Designing a nanobody against a MoaD/ThiS family protein

The target is a MoaD/ThiS family protein: MTRQIPIRLFGAFRQGRTDSTLTVEVAPNASVAELRKAMHEVLETDNARSLLKASAFATDSEVLDDADAVPEREISILPPVCGG

The starting nanobody, numbered sequentially along its chain: QVQLVESGGALVQPGGSLRLSCAASGFTSSILSMRWYRQAPGKEREWVAAIQIRDGQKTYEDSVKGRFTISRDDARNTVYLQMNSLKPEDTAVYYCAAKVIVGILPGGIAITEFHWGQGTQVTVSS

In silico complex, binder last:
Amino acid sequence: MTRQIPIRLFGAFRQGRTDSTLTVEVAPNASVAELRKAMHEVLETDNARSLLKASAFATDSEVLDDADAVPEREISILPPVCGG
Amino acid sequence: QVQLVESGGALVQPGGSLRLSCAASGFTSSILSMRWYRQAPGKEREWVAAIQIRDGQKTYEDSVKGRFTISRDDARNTVYLQMNSLKPEDTAVYYCAAKVIVGILPGGIAITEFHWGQGTQVTVSS
């Protein structure tokens, strides 16, 4: 059984898009590493995939790293401040 | 004083098993997760497994899934890594780590940092 995770997009991730979220599927006990991989597979350009590599996932209360479990909370992807 | 002390590293044969322990002391109630990392000779340190303190949810790096199990003993403030079906590629120094909250920004975002143990050597060789 999979989870559908809507990811709120910010900064350069929103360029050329009409929507503000991107939904990916992950396993029920997915790590943020698995979330990053799932997002990588649905992004359409190499520039976006490279940006993803440099970006952090976050909730309203914490920045996540790849070892964290994907929480049952709204997830955002935050591109780098200076390079973004 | 915050301390993480790993133990249980040893020389084992391929296919063997080993259990690592990490005793945590000096922490308050600010730990978000306990984790195992490893660093093989000539490689960068990589995440192996993590357990979230609040809900007990566990995560694993792909190469160890199905072979390694992270667990914790809340009464003892101890985290374990059970390693089964060991391969030579698992040879590394294994580090225990804790992700802790050290502050909160305006807007409620946690500032976090990591505390690390000194490591324990695991060698998988014939």

All structures here, and all verdicts on whether binding strengthens, weakens or holds, are computed rather than measured.

1. Q: In the binder's CDR2, Q57 rests on target A69, while T59 touches target S31 and A69 and hydrogen-bonds to the A67 backbone. What do Q57S and T59W do? A: Predicted affinity falls sharply, so the starting sequence remains the working design. No reliable binding pose emerges. Tryptophan may be too bulky for threonine's place, though either mutation could be responsible.

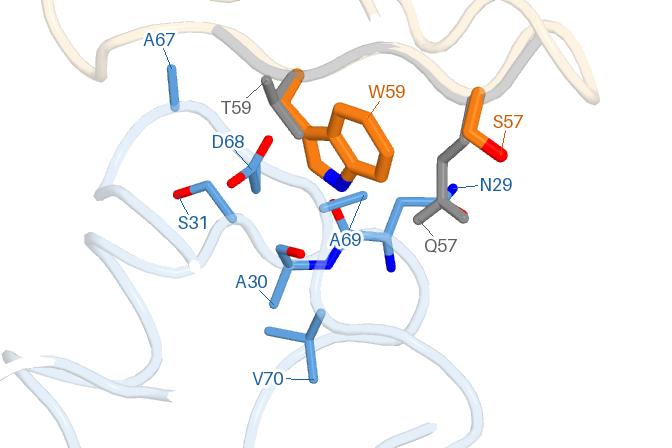
T59W and Q57S on the earlier pose, with old side chains gray, new ones orange, and target N29 to S31 and A67 to V70 blue. Only one of the repeated predictions is pictured each time, with dashes for its possible hydrogen bonds; the text counts only contacts that most of the models share.

2. Q: G107 in CDR3 has no stable contact with the target. How does G107R fare? A: Predicted affinity falls, and the mutant is dropped. Arginine finds no lasting partner either, so contacts do not explain the loss. The loop may need glycine's flexibility.

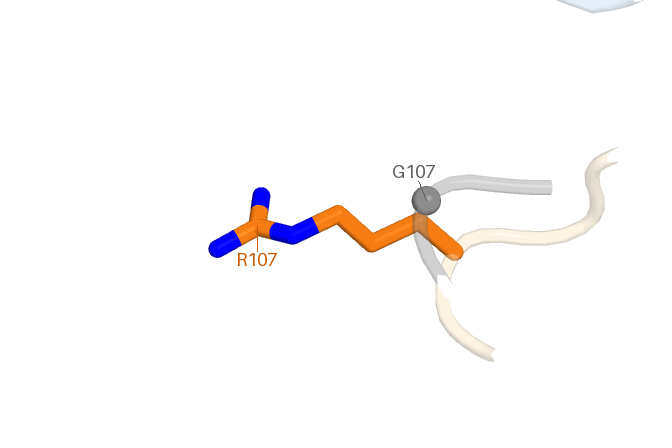
G107R, with the old binder laid onto the new pose and no target residue near enough to draw.

3. Q: CDR1's R35 forms salt bridges with target D65 and D68 and touches A67. In CDR3, G107 is unengaged and G108 grazes target S61. What follows from R35K, G107E and G108P? A: Predicted affinity falls, and none is kept. Lysine preserves arginine's contacts, proline grazes target D60 and S61, and binder F114 settles against target D65. These contacts leave the decline unexplained, though replacing two glycines may strain the loop.

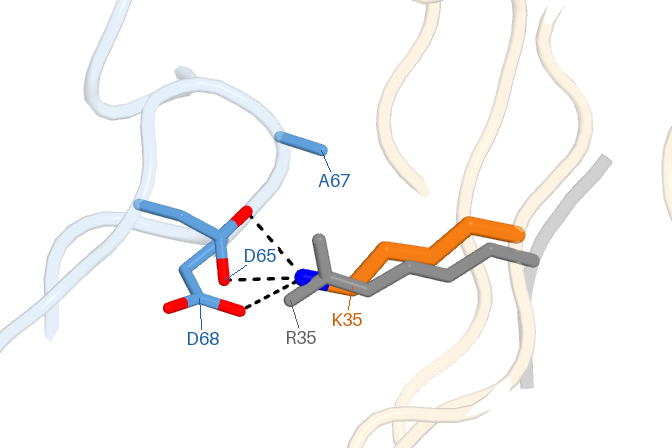
R35K beside target D65, A67 and D68.

4. Q: CDR1's L32 and S33 brush target E62 and D68 respectively, as binder G108 does target S61. What about L32F, S33L and G108S? A: There is a steep fall in predicted affinity, and the mutant is discarded. It has no convincing pose. All three residues grow, so crowding is a possible cause.

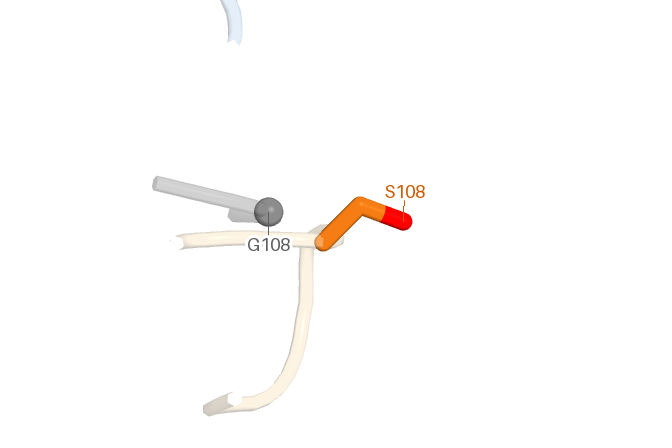
G108S on the earlier pose, with no target residue near enough to draw.

5. Q: Binder R35 pairs with target D65 and D68, and CDR3's F114 skims that same D65. What happens with R35D and F114V? A: Predicted affinity falls a long way, and both are rejected. The complex cannot be modelled confidently. An aspartate facing two target aspartates probably repels them, although F114V may contribute.

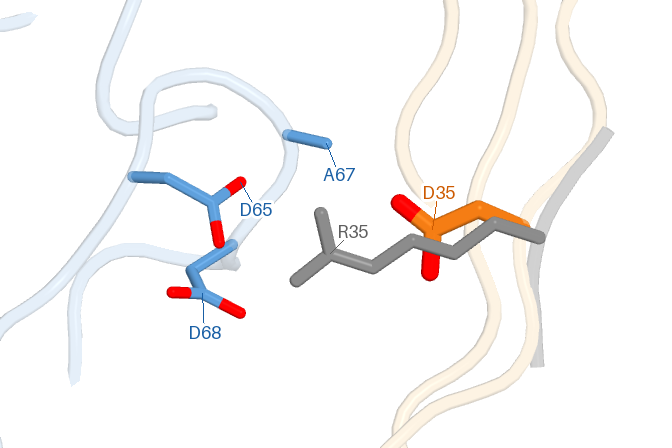
R35D on the earlier pose, near target D65, A67 and D68.

6. Q: In CDR3, I109 lies against target S61, and A110 shares a backbone hydrogen bond with it. What do I109F and A110L bring? A: Predicted affinity rises, and both enter the working design. F109 spreads across target D60, S61, E62 and V63, while L110 keeps the backbone bond. The broad ring probably covers this loop better, though the two mutations are not tested separately.

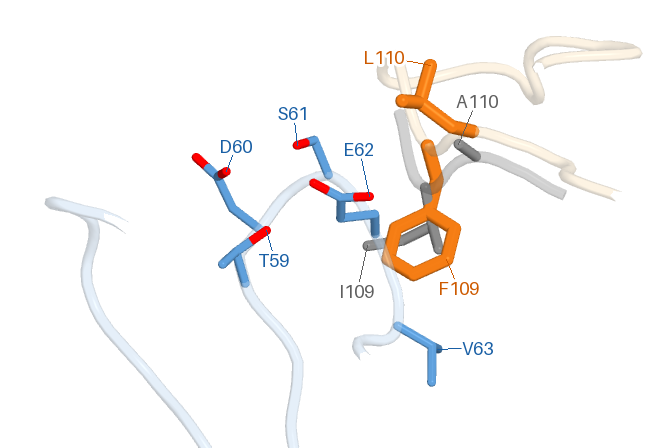
I109F and A110L beside target T59 to V63.

7. Q: Binder F109 now covers target D60 through V63. What does F109T do on its own? A: Predicted affinity falls sharply, so phenylalanine stays. No dependable pose is found. This single mutation shows that the position matters to the prediction, probably because small, polar threonine cannot replace the ring's packing surface.

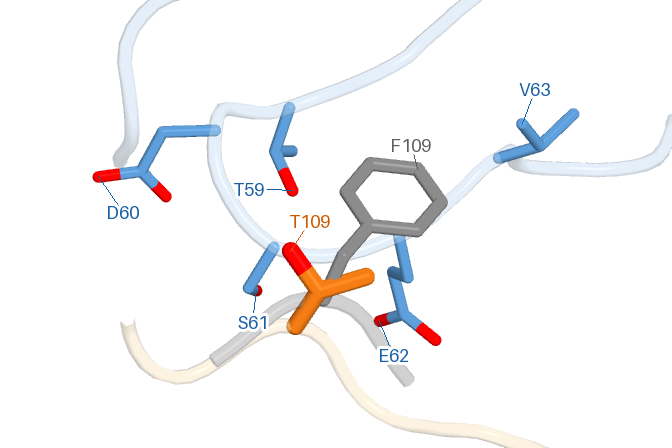
F109T beside target T59 to V63.

8. Q: L32 in CDR1 only just reaches target E62. How does L32K compare? A: Predicted affinity rises, and K32 joins the working design. Lysine forms a salt bridge with target E62. Its long, positively charged side chain likely turns a marginal contact into a useful attraction on this acidic surface.

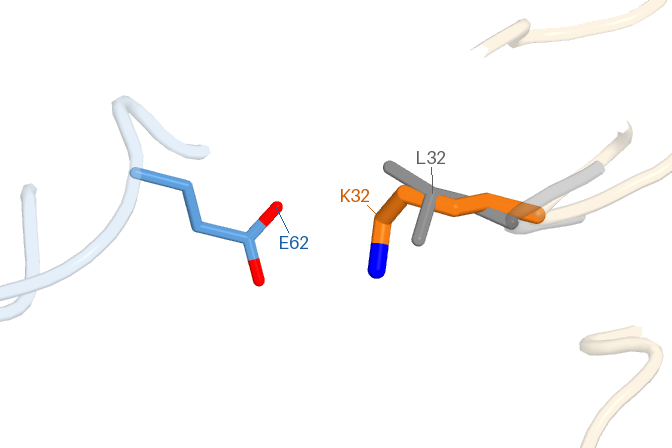
L32K beside target E62.

9. Q: Binder R35 bridges to target D65 and D68, while in CDR2, Q52 grazes target A69 and Q57 rests on it. What comes of R35E, Q52I and Q57S? A: A large fall in predicted affinity rules the mutant out. It yields no trustworthy pose. As with R35D, repulsion between acids is a likely cause, but the CDR2 mutations may share the blame.

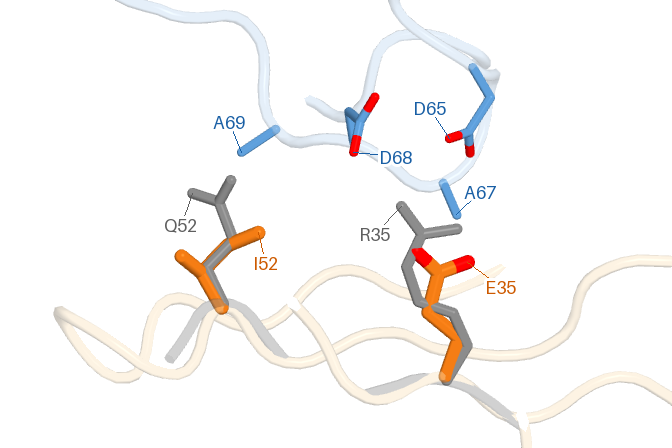
R35E and Q52I on the earlier pose, near target D65, A67, D68 and A69.

10. Q: Binder Q57 touches target A69, F109 covers target D60 through V63, and L110 bonds to target S61 and leans on E62. What about Q57H, F109Y and L110V? A: Predicted affinity falls, and the working design stands. H57 adds packing and a hydrogen bond at target N29, but Y109 loses target D60 and V63. V110 keeps only the backbone bond, and binder A50 leaves target A67. The lost packing seems to outweigh the gain.

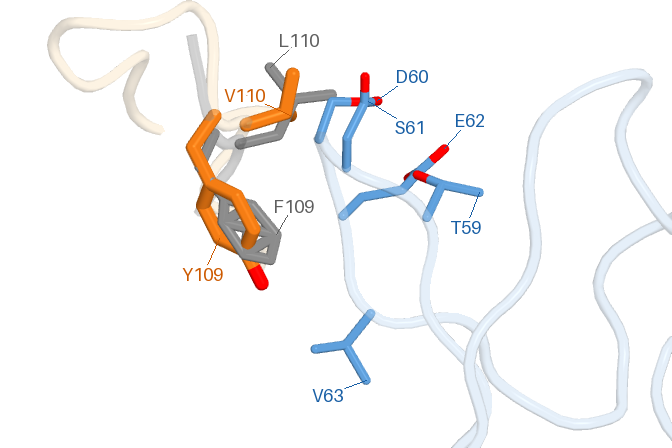
F109Y and L110V beside target T59 to V63.

11. Q: Binder T59 contacts target S31, A69 and the A67 backbone, and F109 spans target D60 through V63. How do T59Q and F109M fare? A: Predicted affinity falls, so neither is adopted. Q59 shifts its hydrogen bond to the target N29 backbone, binder Q52 takes over at target A67, and binder Q57 leaves target A69. M109 reaches only target S61 and E62, and this narrower coverage may be the cost.

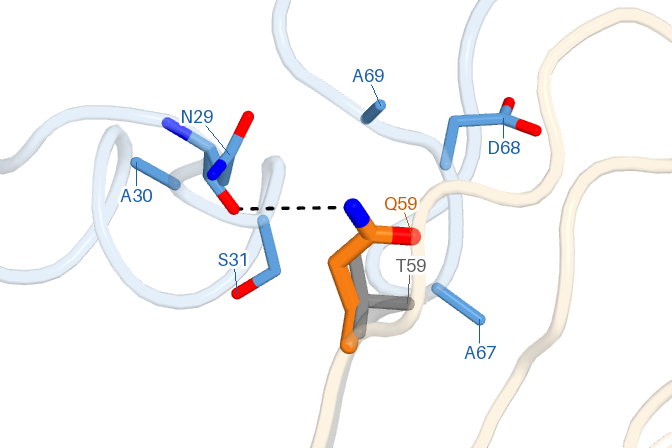
T59Q among target N29 to S31 and A67 to A69.

12. Q: CDR3's K99 forms salt bridges with target D65 and D68, while F109 and L110 hold the target loop around S61. What do K99V, F109H and L110H do? A: Predicted affinity falls steeply, and all three are dropped. No credible pose remains. Removing a positive charge and two hydrophobic side chains plausibly weakens two anchors at once.

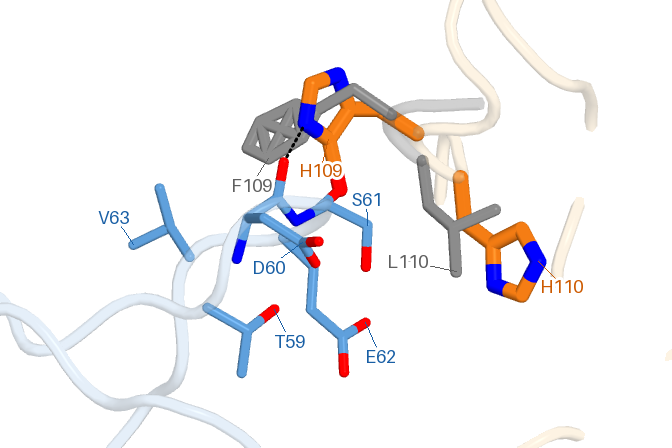
F109H and L110H beside target T59 to V63.

13. Q: In CDR2, Q52 grazes target A69, Q57 rests on it, and R54 has no regular partner. What happens with Q52M, R54A and Q57I? A: Predicted affinity rises, and the working design takes all three. M52 lies against target D68 and A69, and I57 against target N29 and A69. Nonpolar side chains probably suit the surface around this alanine, though no single mutation can take the credit.

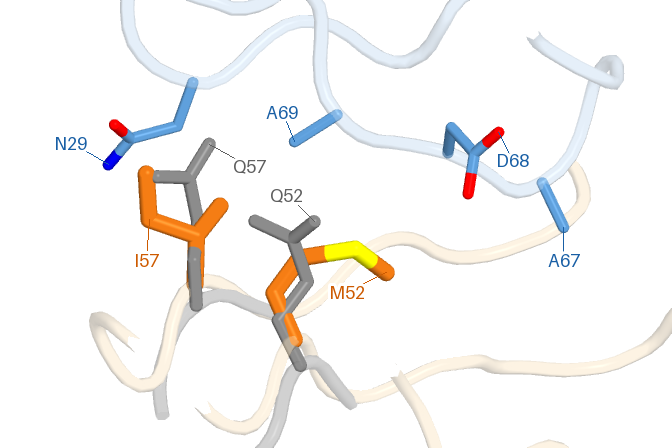
Q52M and Q57I beside target N29, A67, D68 and A69.

14. Q: Binder K32 pairs with target E62, M52 touches target D68 and A69, and CDR3's I111 makes no lasting contact. What follows from K32L, M52N and I111E? A: Predicted affinity falls heavily, and the mutant is set aside. None of the new residues engages the target steadily, although binder R35 regains contact with target A67. Losing both a salt bridge and CDR2 packing is the likely reason.

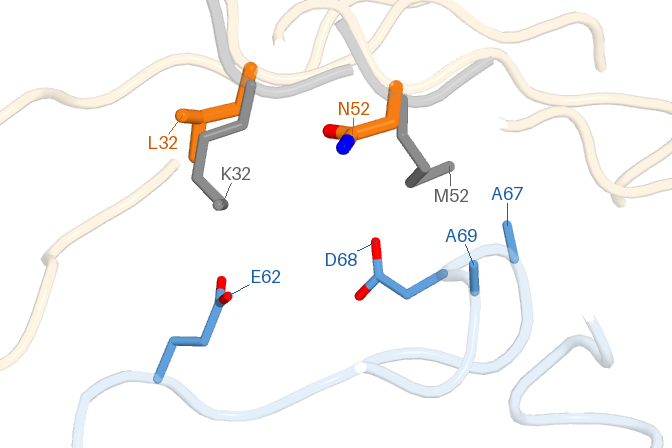
M52N and K32L with target E62, A67, D68 and A69.

15. Q: Binder F109 spans target D60 through V63, and F114 skims target D65. How do F109Y and F114R compare? A: Predicted affinity falls, so both phenylalanines stay. Y109 touches only target S61 and R114 finds no stable partner, though binder K99 gains a bridge to target E62 and R35 meets target A67. Tyrosine again covers less of the loop, perhaps because its hydroxyl displaces the ring.

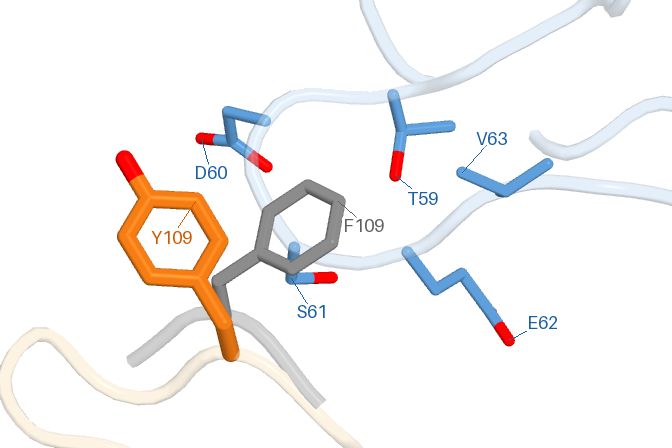
F109Y beside target T59 to V63.

16. Q: Binder M52 touches target D68 and A69, K99 pairs with target D65 and D68, and G108 grazes target S61. What about M52L, K99Y and G108T? A: Predicted affinity falls sharply, and none is carried forward. L52 keeps only target A69, Y99 merely brushes target V63 and D68, and T108 still grazes target S61. Losing K99's salt bridges probably outweighs the gains elsewhere, which include a bridge from binder K32 to target D68.

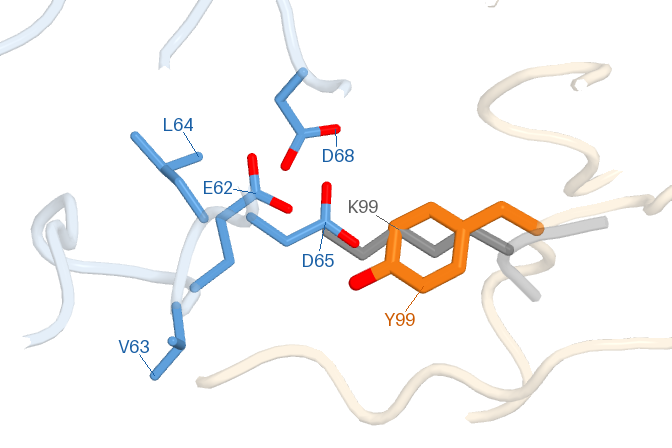
K99Y beside target E62 to D65 and D68.

17. Q: Binder M52 and I57 share target A69 and touch target D68 and N29 respectively, while F109 covers target D60 through V63. What do M52N, I57R and F109I bring? A: Predicted affinity falls, leaving the working design unchanged. N52 disengages, and I109 holds only target S61. R57 keeps target A69 and bonds to the V70 backbone, but sits near target R3. Reduced packing and repulsion between the arginines may both count.

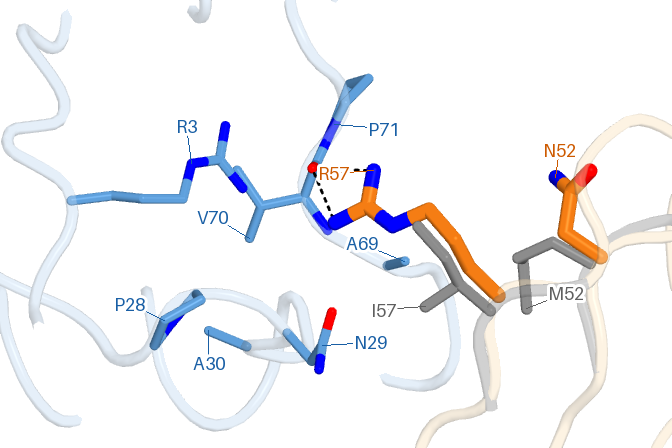
I57R and M52N with target residues including R3, N29, A69 and V70.

18. Q: Binder I57 touches target N29 and A69, F109 spans target D60 through V63, and F114 skims target D65. What comes of I57R, F109I and F114Y? A: Predicted affinity falls, and the mutant is dropped. Y114 hydrogen-bonds to target D65 and binder K99 bridges to target E62, but I109 hardly reaches the loop and R57 again approaches target R3. The new polar contacts apparently cannot compensate.

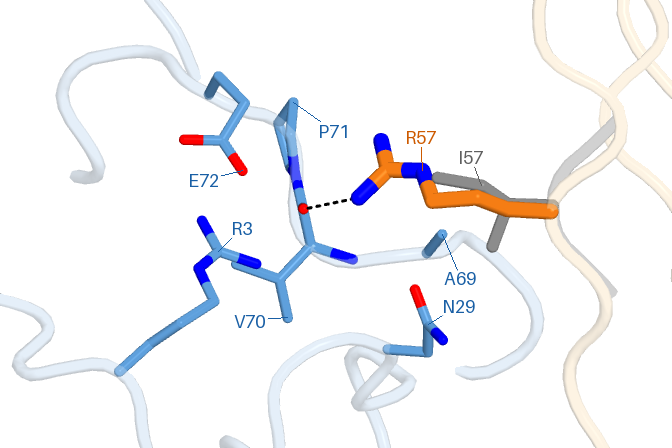
I57R beside target R3, N29 and A69 to E72.

19. Q: Binder K32 pairs with target E62, I57 touches target N29 and A69, and F109 covers target D60 through V63. How do K32L, I57R and F109L fare? A: Predicted affinity falls steeply, and none is kept. L32 only grazes target E62, R57 sits near target R3, and L109 holds just target S61. Binder K99 picks up target E62, yet both mutants carrying K32L suffer large losses, suggesting that K32's own bridge matters.

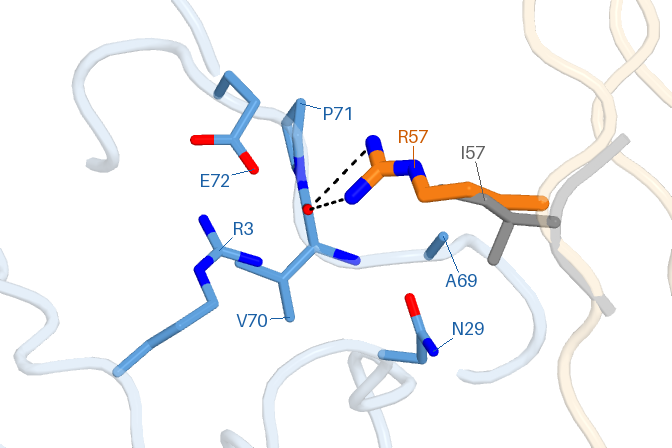
I57R with target R3, N29 and A69 to E72.

The best design carries L32K, Q52M, R54A, Q57I, I109F and A110L. Its interface is confidently modelled, and its predicted affinity is far above that of the start.

Final sequence: QVQLVESGGALVQPGGSLRLSCAASGFTSSIKSMRWYRQAPGKEREWVAAIMIADGIKTYEDSVKGRFTISRDDARNTVYLQMNSLKPEDTAVYYCAAKVIVGILPGGFLITEFHWGQGTQVTVSS

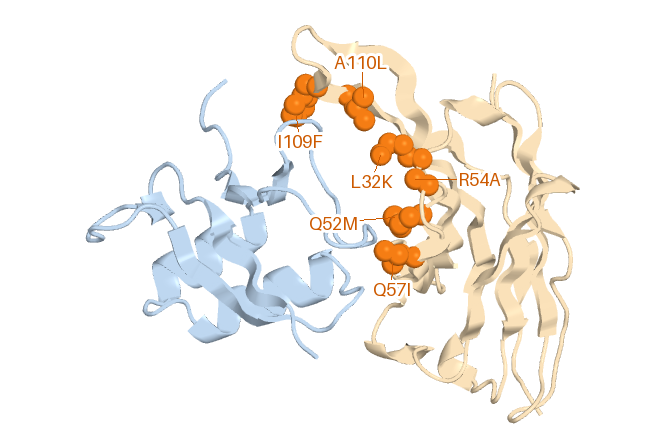
The final complex, with the target pale blue, the binder pale orange and side chains that differ from the start as orange spheres.

The predictions favor positive charges facing the target's acidic loop: binder K32 for target E62, and binder R35 and K99 for target D65 and D68. They prefer phenylalanine at binder position 109, covering target D60 through V63, beside a backbone hydrogen bond from position 110 to target S61. In CDR2, they favor nonpolar M52 and I57 around target A69, with compact T59 bonding to the target A67 backbone. Framework W47 adds packing, and binder D62 and K65 pair with target K37 and E34, though these three go untested.

The changes to avoid, judging mostly from combined mutations, are acids at binder position 35, loss of lysine at 32 or 99, arginine at 57 near target R3, larger residues at 59, smaller or more polar residues at 109, and replacement of the glycines at 107 and 108.